The surface we set out to cover lay on an HTH merR-type domain-containing protein from Actinomycetes. It combined a proline-rich loop with a hydrophobic patch, flanked by acidic side chains on neighbouring helices. Facing it was a 65-residue minibinder with two helices. Every structure and outcome you'll meet here came from computation, and none was measured.

Here is the target: MTTLRSSLPMTDPAHDNRPAPHQPVYAISVAAELSGAPVQSIRLWERRGLLNPRRSPGGTRRYSADDLDRIARITNLVAAGVNIAGIGRILDLEDENTVLRGARQQIVGQHKSSRP

And here is the starting binder: LSLATAESRYEKFVRLADYIRASRARRRRLGLKDEQLDRDLAELYEITMNNVSYYARERRRLRAA

The predicted pose of the binder on its target:
């Protein structure tokens, strides 16, 4: 047989560090759809300081993943009968608690040896 | 990119993916049709799942380090 053999197949470079994907942002209509909150409620919560979405260069509100999560949290608290002032305080405390728990977990993880 | 940051971002995008799935299921159940909104939700879902996959891998890589 005179046929030349080709080289082995390329293995997938599984450790390639692809760049982080683009972060999603939404118009207010998408934010309303995903949260189940009416557009007017989202605007009210912004006026009351519960939301601070970024603006596009044309002045249009752009909601991030964090903004959607916050809208969902507000919606749940409204359904629980919490007034606007209470909602703001609860959201701030929840955010602080999450940060403190994350920091505690990082400190605990740093006590572990590098290899199992 | 720290492990704590990667875990926080992973959880955030998993929640966002859940919101999108719930919305698309509700719209299908109710027969709601809005071409632009449905297109936007599909595009958003694709971007969100790319983020989920990326931060899942980073989280695993950082835990193994």
């Amino acid at each position: 047989m005179t046929t030349l053999r080709s080289s082995l197949p390329m293995t997938d470079p599984a450790h390639d560090n692809r760049p982080a994907p683009h972060q999603p942002v939404y118009a207010i209509s998408v934010a309303a759809e995903l949260s189940g909150a009416p557009v007017q409620s989202i605007r009210l919560w912004e006026r009351r300081g519960l939301l601070n979405p970024r603006r596009s260069p044309g002045g249009t509100r752009r909601y991030s993943a964090d903004d959607l999560d916050r809208i969902a949290r507000i919606t749940n608290l409204v359904a629980a009968g919490v007034n606007i002032a209470g909602i703001g305080r609860i959201l701030d405390l929840e955010d602080e608690n999450t940060v403190l728990r994350g920091a505690r977990q990082q400190i605990v993880g740093q006590h572990k040896s590098s290899r199992p | 990119l720290s492990l704590a940051t990667a875990e926080s971002r992973y959880e955030k995008f998993v929640r966002l993916a859940d919101y999108i799935r719930a919305s698309r299921a509700r719209r299908r159940r109710l027969g709601l049709k809005d071409e632009q909104l449905d297109r936007d939700l599909a595009e958003l879902y694709e971007i969100t799942m790319n983020n989920v996959s990326y931060y899942a891998r980073e989280r695993r890589r950082l835990r193994a380090a």

At the outset, the binder's Leu16, Ile20, Leu37, Leu41 and Leu44 covered the patch around the target's Tyr26, Val30 and Leu34, while basic residues on its first helix paired with the target's Glu33, Asp66 and Asp69. Each trial made one mutation in the best design so far and was judged against that design.

The first trial changed the binder's leucine 44 to alanine. From the second helix, that leucine had rested on the target's Pro24 and Tyr26. Here was the call: predicted binding was up, by a lot. The alanine sat against the target's Tyr26 and Val30, and the whole binder shifted. Its Phe13 moved from the target's Pro24 to Ala20 and Pro21, and its Arg15 lost a salt bridge to the target's Asp69. The smaller side chain probably let the helices settle more snugly. We carried Ala44 forward.

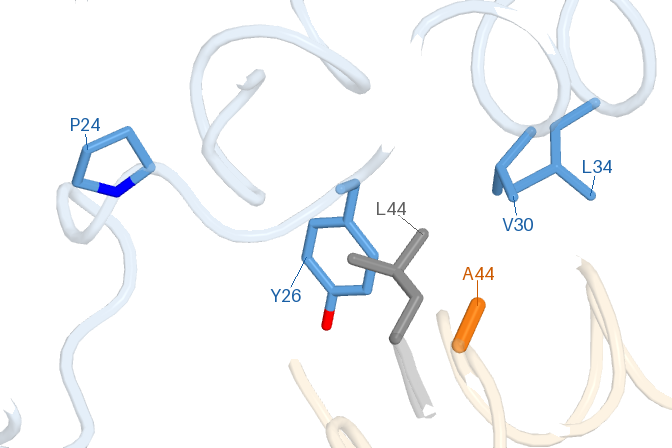
Leucine 44 to alanine, with the old side chain gray, the new one orange, and the target's Pro24, Tyr26, Val30 and Leu34 blue. Dashes in these pictures mark polar contacts in a single prediction; the text counts only contacts that most of the models share.

One turn away, we changed leucine 41 to tyrosine. The leucine had lain against the target's Val30 and Glu33. We logged predicted affinity as much worse. The variant could not be placed reliably on the target, so I can only suggest that the ring was too bulky for the space.

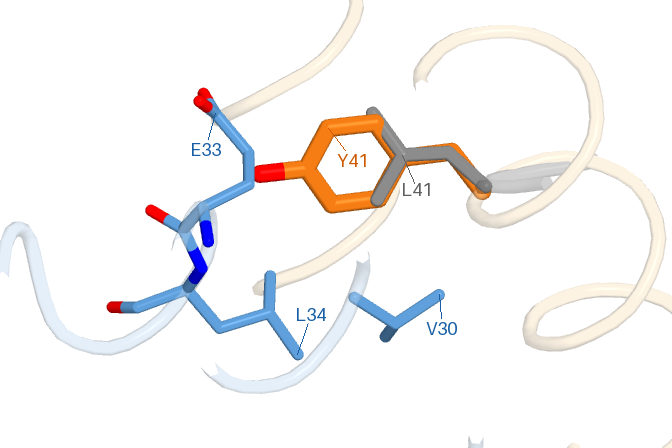
Leucine 41 to tyrosine, overlaid on the earlier pose beside the target's Val30, Glu33 and Leu34.

Next came alanine 44 to threonine, replacing the methyl group that touched the target's Tyr26 and Val30. Once this mutation was made, the binder was expected to grip far more loosely than the best design so far. No dependable arrangement emerged. Even a modest, branched side chain may have been too much here.

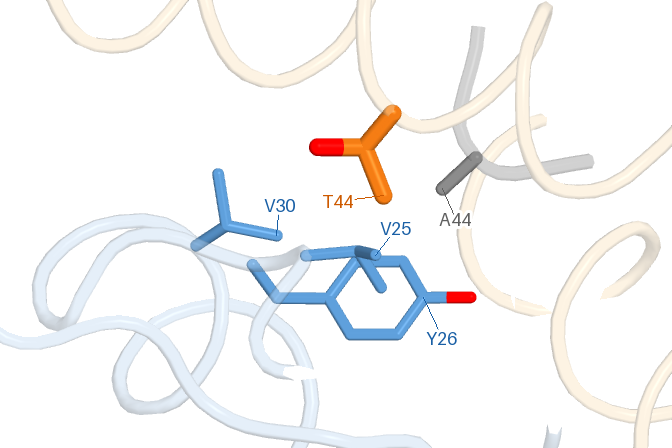
Alanine 44 to threonine, near the target's Val25, Tyr26 and Val30.

We then changed leucine 37 to valine, where the second helix met the target's Ser29 and Glu33. This variant's computed affinity decreased sharply, and its position on the target was uncertain. Valine is shorter and less comfortable in a helix, and either property could have mattered.

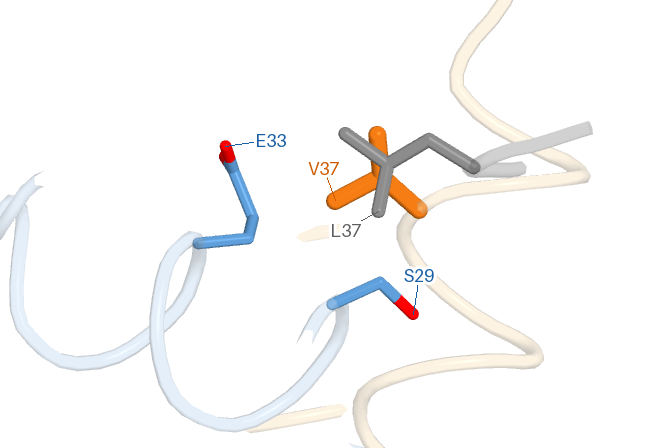
Leucine 37 to valine, overlaid on the earlier pose beside the target's Ser29 and Glu33.

On the first helix, we changed lysine 12 to phenylalanine. The lysine had touched the target's Pro21 and Ala65 and formed salt bridges with Asp66 and Asp69. Afterwards, the binder was predicted to hold on far more loosely. The ring lay against the target's Ala65 and Asp69, and the binder shifted. Losing the charge that complemented those aspartates was the likely cost.

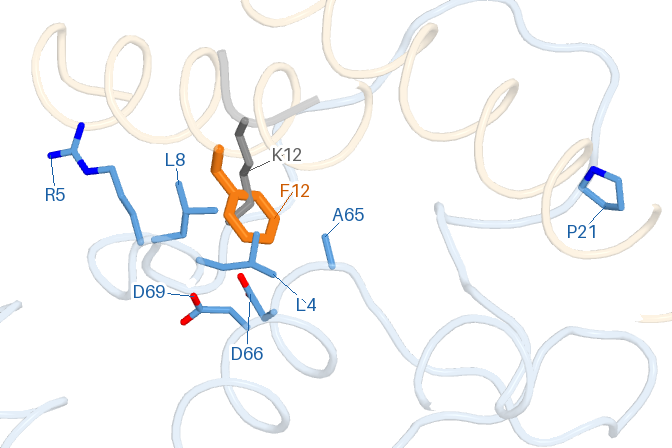
Lysine 12 to phenylalanine, among target residues including Pro21, Ala65, Asp66 and Asp69.

Another trial took leucine 37 to aspartate, again at the contact with the target's Ser29 and Glu33. The call was that predicted binding went down steeply. There was no trustworthy placement to inspect, but the mutation removed hydrophobic surface and presumably put a negative charge beside that glutamate.

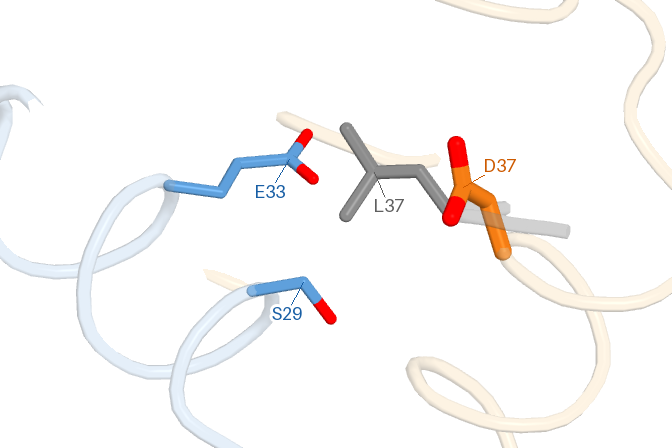
Leucine 37 to aspartate, with the target's Ser29 and Glu33.

What about leucine 37 to phenylalanine, facing the same Ser29 and Glu33 on the target? We logged modelled affinity as worsened. The ring kept both neighbours and added the target's Val30, but the binder moved, returning its Phe13 to the target's Pro24. Perhaps the extra bulk undid part of the earlier settling. Leucine seemed to offer the most suitable size and chemistry among those tried.

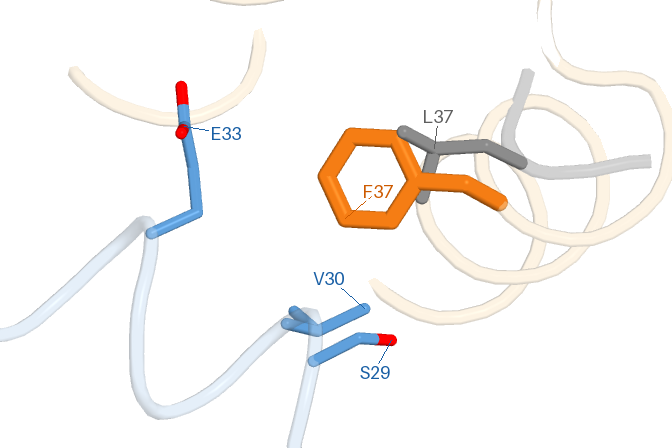
Leucine 37 to phenylalanine, with the old binder overlaid on the new pose near the target's Ser29, Val30 and Glu33.

Farther along that helix, we changed tyrosine 54 to valine. The tyrosine had leaned on the target's Pro19. With this mutation made, the binder was expected to grip more tightly than the best design so far. Valine kept the proline contact, and the binder's Glu58 gained a salt bridge to the target's Arg18, although the binder's Arg61 also came near that positive charge. A smaller residue may have let the helix and loop approach each other. We carried Val54 forward alongside Ala44.

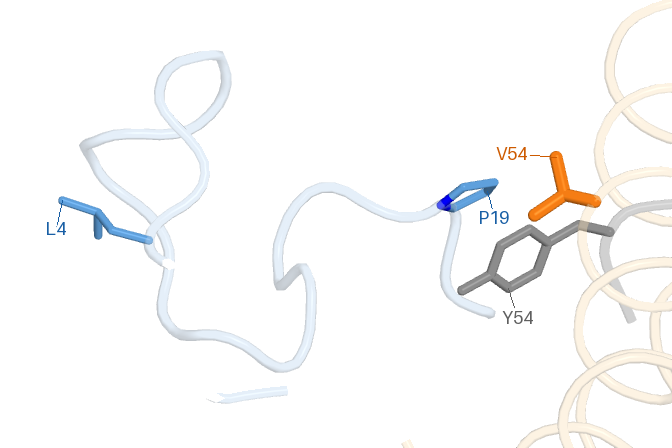
Tyrosine 54 to valine, with the target's Leu4 and Pro19.

From that design, we changed arginine 9 to tyrosine, at a first-helix contact with the target's Pro21. The variant's predicted affinity was maintained. Tyrosine touched the same proline, suggesting that this contact did not need a charge. We kept the arginine.

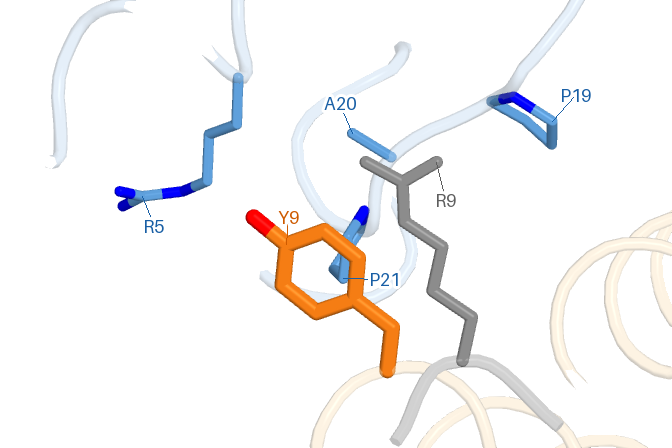
Arginine 9 to tyrosine, near the target's Arg5, Pro19, Ala20 and Pro21.

Then came alanine 44 to phenylalanine, opposite the target's Tyr26 and Val30. After this mutation, the modelled binder held on far more loosely. It found no convincing seat, most likely because the ring could not fit where a methyl group had.

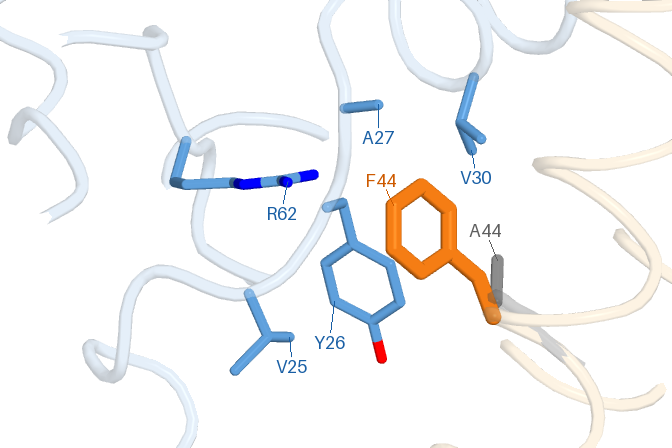
Alanine 44 to phenylalanine, overlaid on the earlier pose among target residues including Tyr26, Ala27 and Val30.

On the first helix, we changed serine 23 to phenylalanine. The serine had made a hydrogen bond to the target's Glu33. Here the call was a large drop in predicted binding. The geometry of the complex was left in doubt, and my guess is that the ring crowded this edge of the patch.

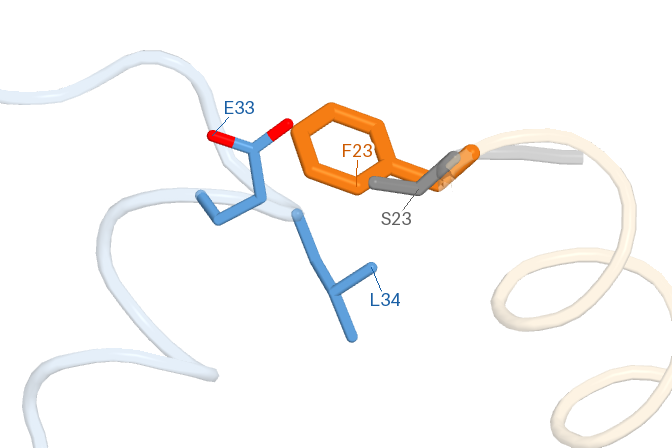
Serine 23 to phenylalanine, overlaid on the earlier pose beside the target's Glu33 and Leu34.

We also tried serine 23 to threonine, at that same hydrogen bond to the target's Glu33. We logged computed affinity as maintained. Threonine rested against the target's Glu33 and Leu34 without the bond, while the binder's Leu41 lost touch with that glutamate. There was apparently room for an extra methyl group. Serine stayed.

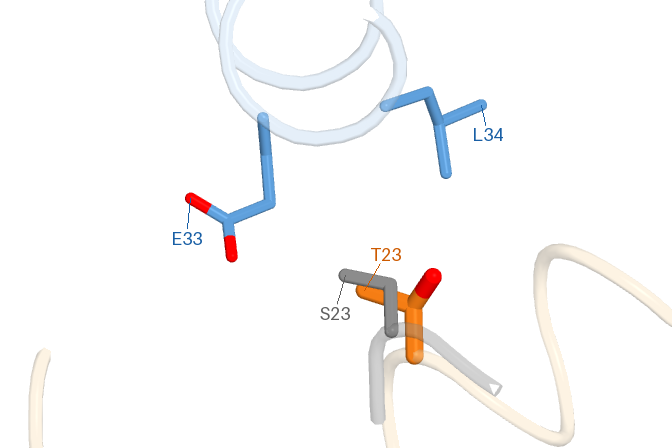
Serine 23 to threonine, with the target's Glu33 and Leu34.

Next we changed isoleucine 20 to phenylalanine, where the first helix pressed on the target's Leu34. Once the mutation was in place, the expected grip was far looser. Yet the ring reached the target's Tyr26 and Val30 as well as Leu34. Those added contacts did not explain the loss, though the ring may have intruded where the binder's Ala44 sat.

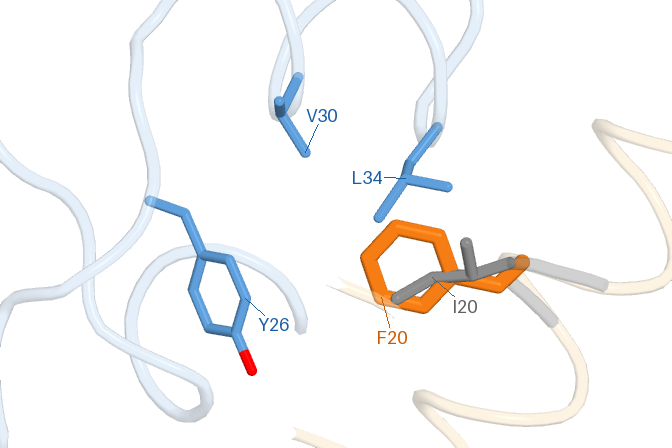
Isoleucine 20 to phenylalanine, with the target's Tyr26, Val30 and Leu34.

Toward the end of the second helix, we changed glutamate 58 to aspartate. The glutamate had lain along the target's Arg18 and paired with its charge. This variant's modelled affinity held steady. Aspartate gave up the packing but kept the salt bridge, so side-chain length seemed to matter little. We retained the glutamate.

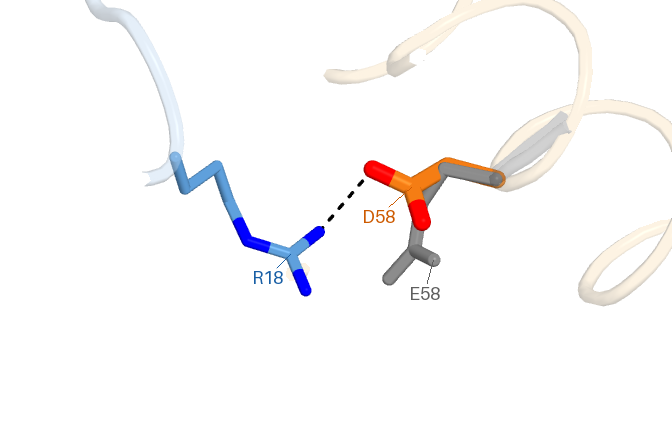
Glutamate 58 to aspartate, with the old binder overlaid on the new pose beside the target's Arg18.

We then took serine 23 to alanine, removing the hydroxyl that bonded to the target's Glu33. Afterwards, the binder was predicted to hold on about as tightly as the best design so far. Alanine only grazed the target's Glu33 and Leu34. Taken with threonine and phenylalanine, this suggested that staying small mattered more than the hydrogen bond. Again, serine stayed.

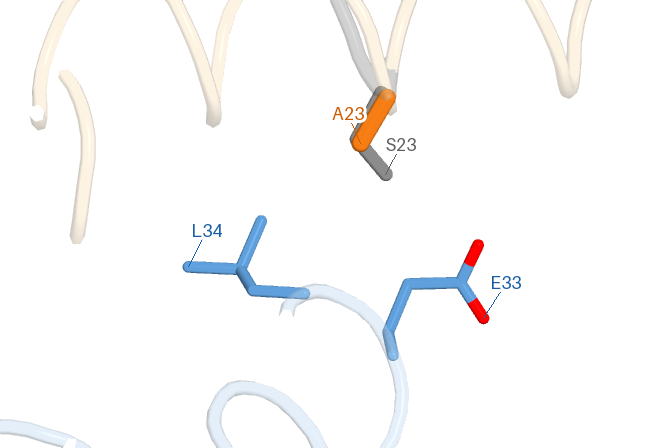
Serine 23 to alanine, with the target's Glu33 and Leu34.

A turn farther on, we changed arginine 27 to tyrosine. In this design, the arginine had only brushed the target's Glu33. The call was that computed binding fell a long way. Tyrosine brushed the same residue, and the binder's Lys12 gained packing against the target's Asp66. The contacts did not account for this result, though a positive charge may have helped at a distance.

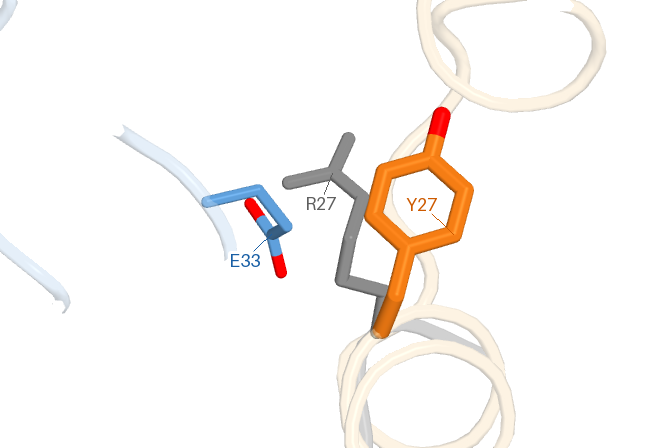
Arginine 27 to tyrosine, beside the target's Glu33.

Within the second helix, we changed aspartate 40 to proline. The aspartate had formed a hydrogen bond with the target's Ser29. We logged predicted affinity as worsened. Proline made only glancing contact with the target's Ala27, Ser29 and Val30. Both the missing bond and proline's tendency to distort helices could have contributed.

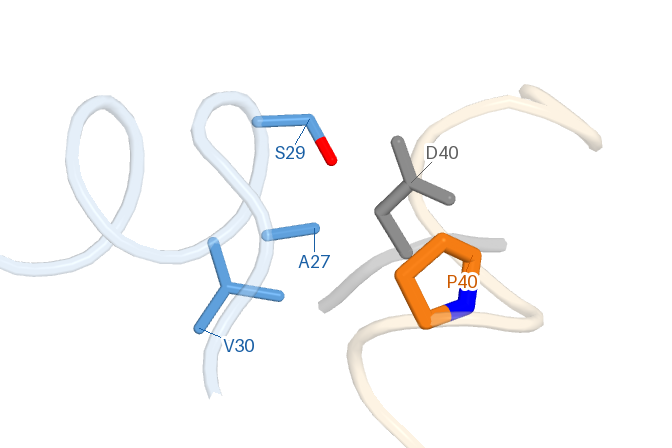
Aspartate 40 to proline, near the target's Ala27, Ser29 and Val30.

We returned to the contact with the target's Tyr26 and Val30, changing alanine 44 to isoleucine. With that mutation made, the binder was expected to grip far more loosely. No reliable complex was obtained. As with threonine, branching close to the backbone probably held the helix off the surface.

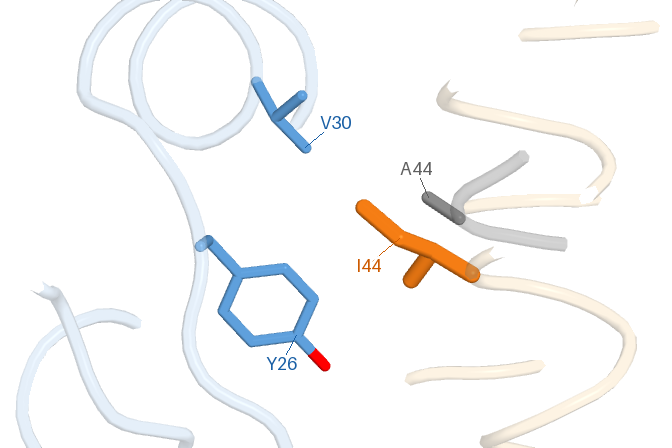
Alanine 44 to isoleucine, with the target's Tyr26 and Val30.

And we tried alanine 44 to tyrosine, against the same Tyr26 and Val30 of the target. The variant's predicted affinity decreased greatly, and its placement was unresolved. Crowding was again the likely reason, since every larger residue tried here, polar or hydrophobic, had ranked far below alanine.

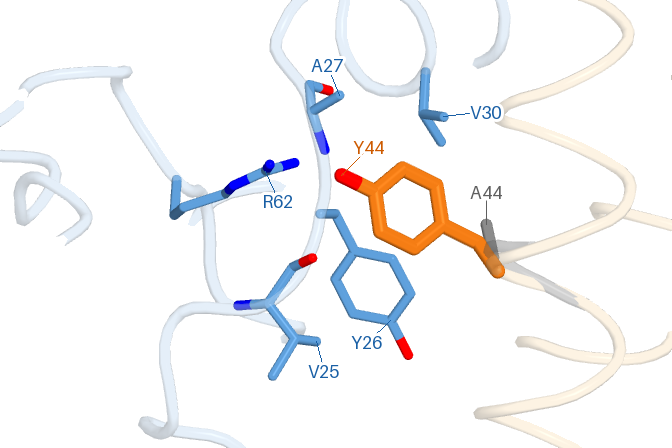
Alanine 44 to tyrosine, overlaid on the earlier pose among target residues including Tyr26, Ala27 and Val30.

The best design overall therefore carried leucine 44 to alanine and tyrosine 54 to valine. Its interface was modelled with confidence, and its predicted binding was far better than that of the starting binder.

Here is its sequence: LSLATAESRYEKFVRLADYIRASRARRRRLGLKDEQLDRDLAEAYEITMNNVSVYARERRRLRAA

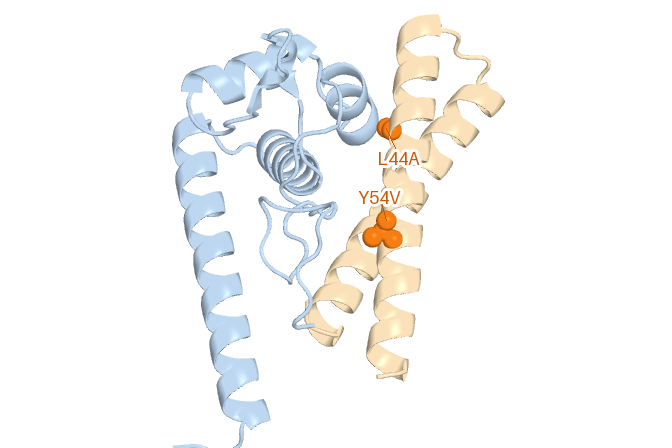
The whole final complex, with the target pale blue, the binder pale orange, and the binder's Ala44 and Val54 side chains as orange spheres.

So what did this target want? Above all, the predictions favoured a very small side chain at binder position 44, close against the target's Tyr26 and Val30. Around it, they preferred the binder's aliphatic Ile20, Leu37 and Leu41 to every replacement tried. The binder's Leu16 and Phe13 also sat in the interface, though neither was varied. Along the target's loop, valine was favoured over tyrosine at binder position 54, while position 9 accepted arginine or tyrosine.

At the edges, the predictions favoured keeping the binder's Lys12 opposite the target's Asp66 and Asp69, its Arg27 near the target's Glu33, and its Asp40 beside the target's Ser29. Binder position 23 tolerated serine, threonine or alanine, and position 58 took either acidic residue opposite the target's Arg18.

The things to avoid in the binder, by these predictions, were anything larger than alanine at 44, aromatic rings at 12, 20, 23, 27, 37 or 41, a shorter or acidic residue at 37, and proline at 40.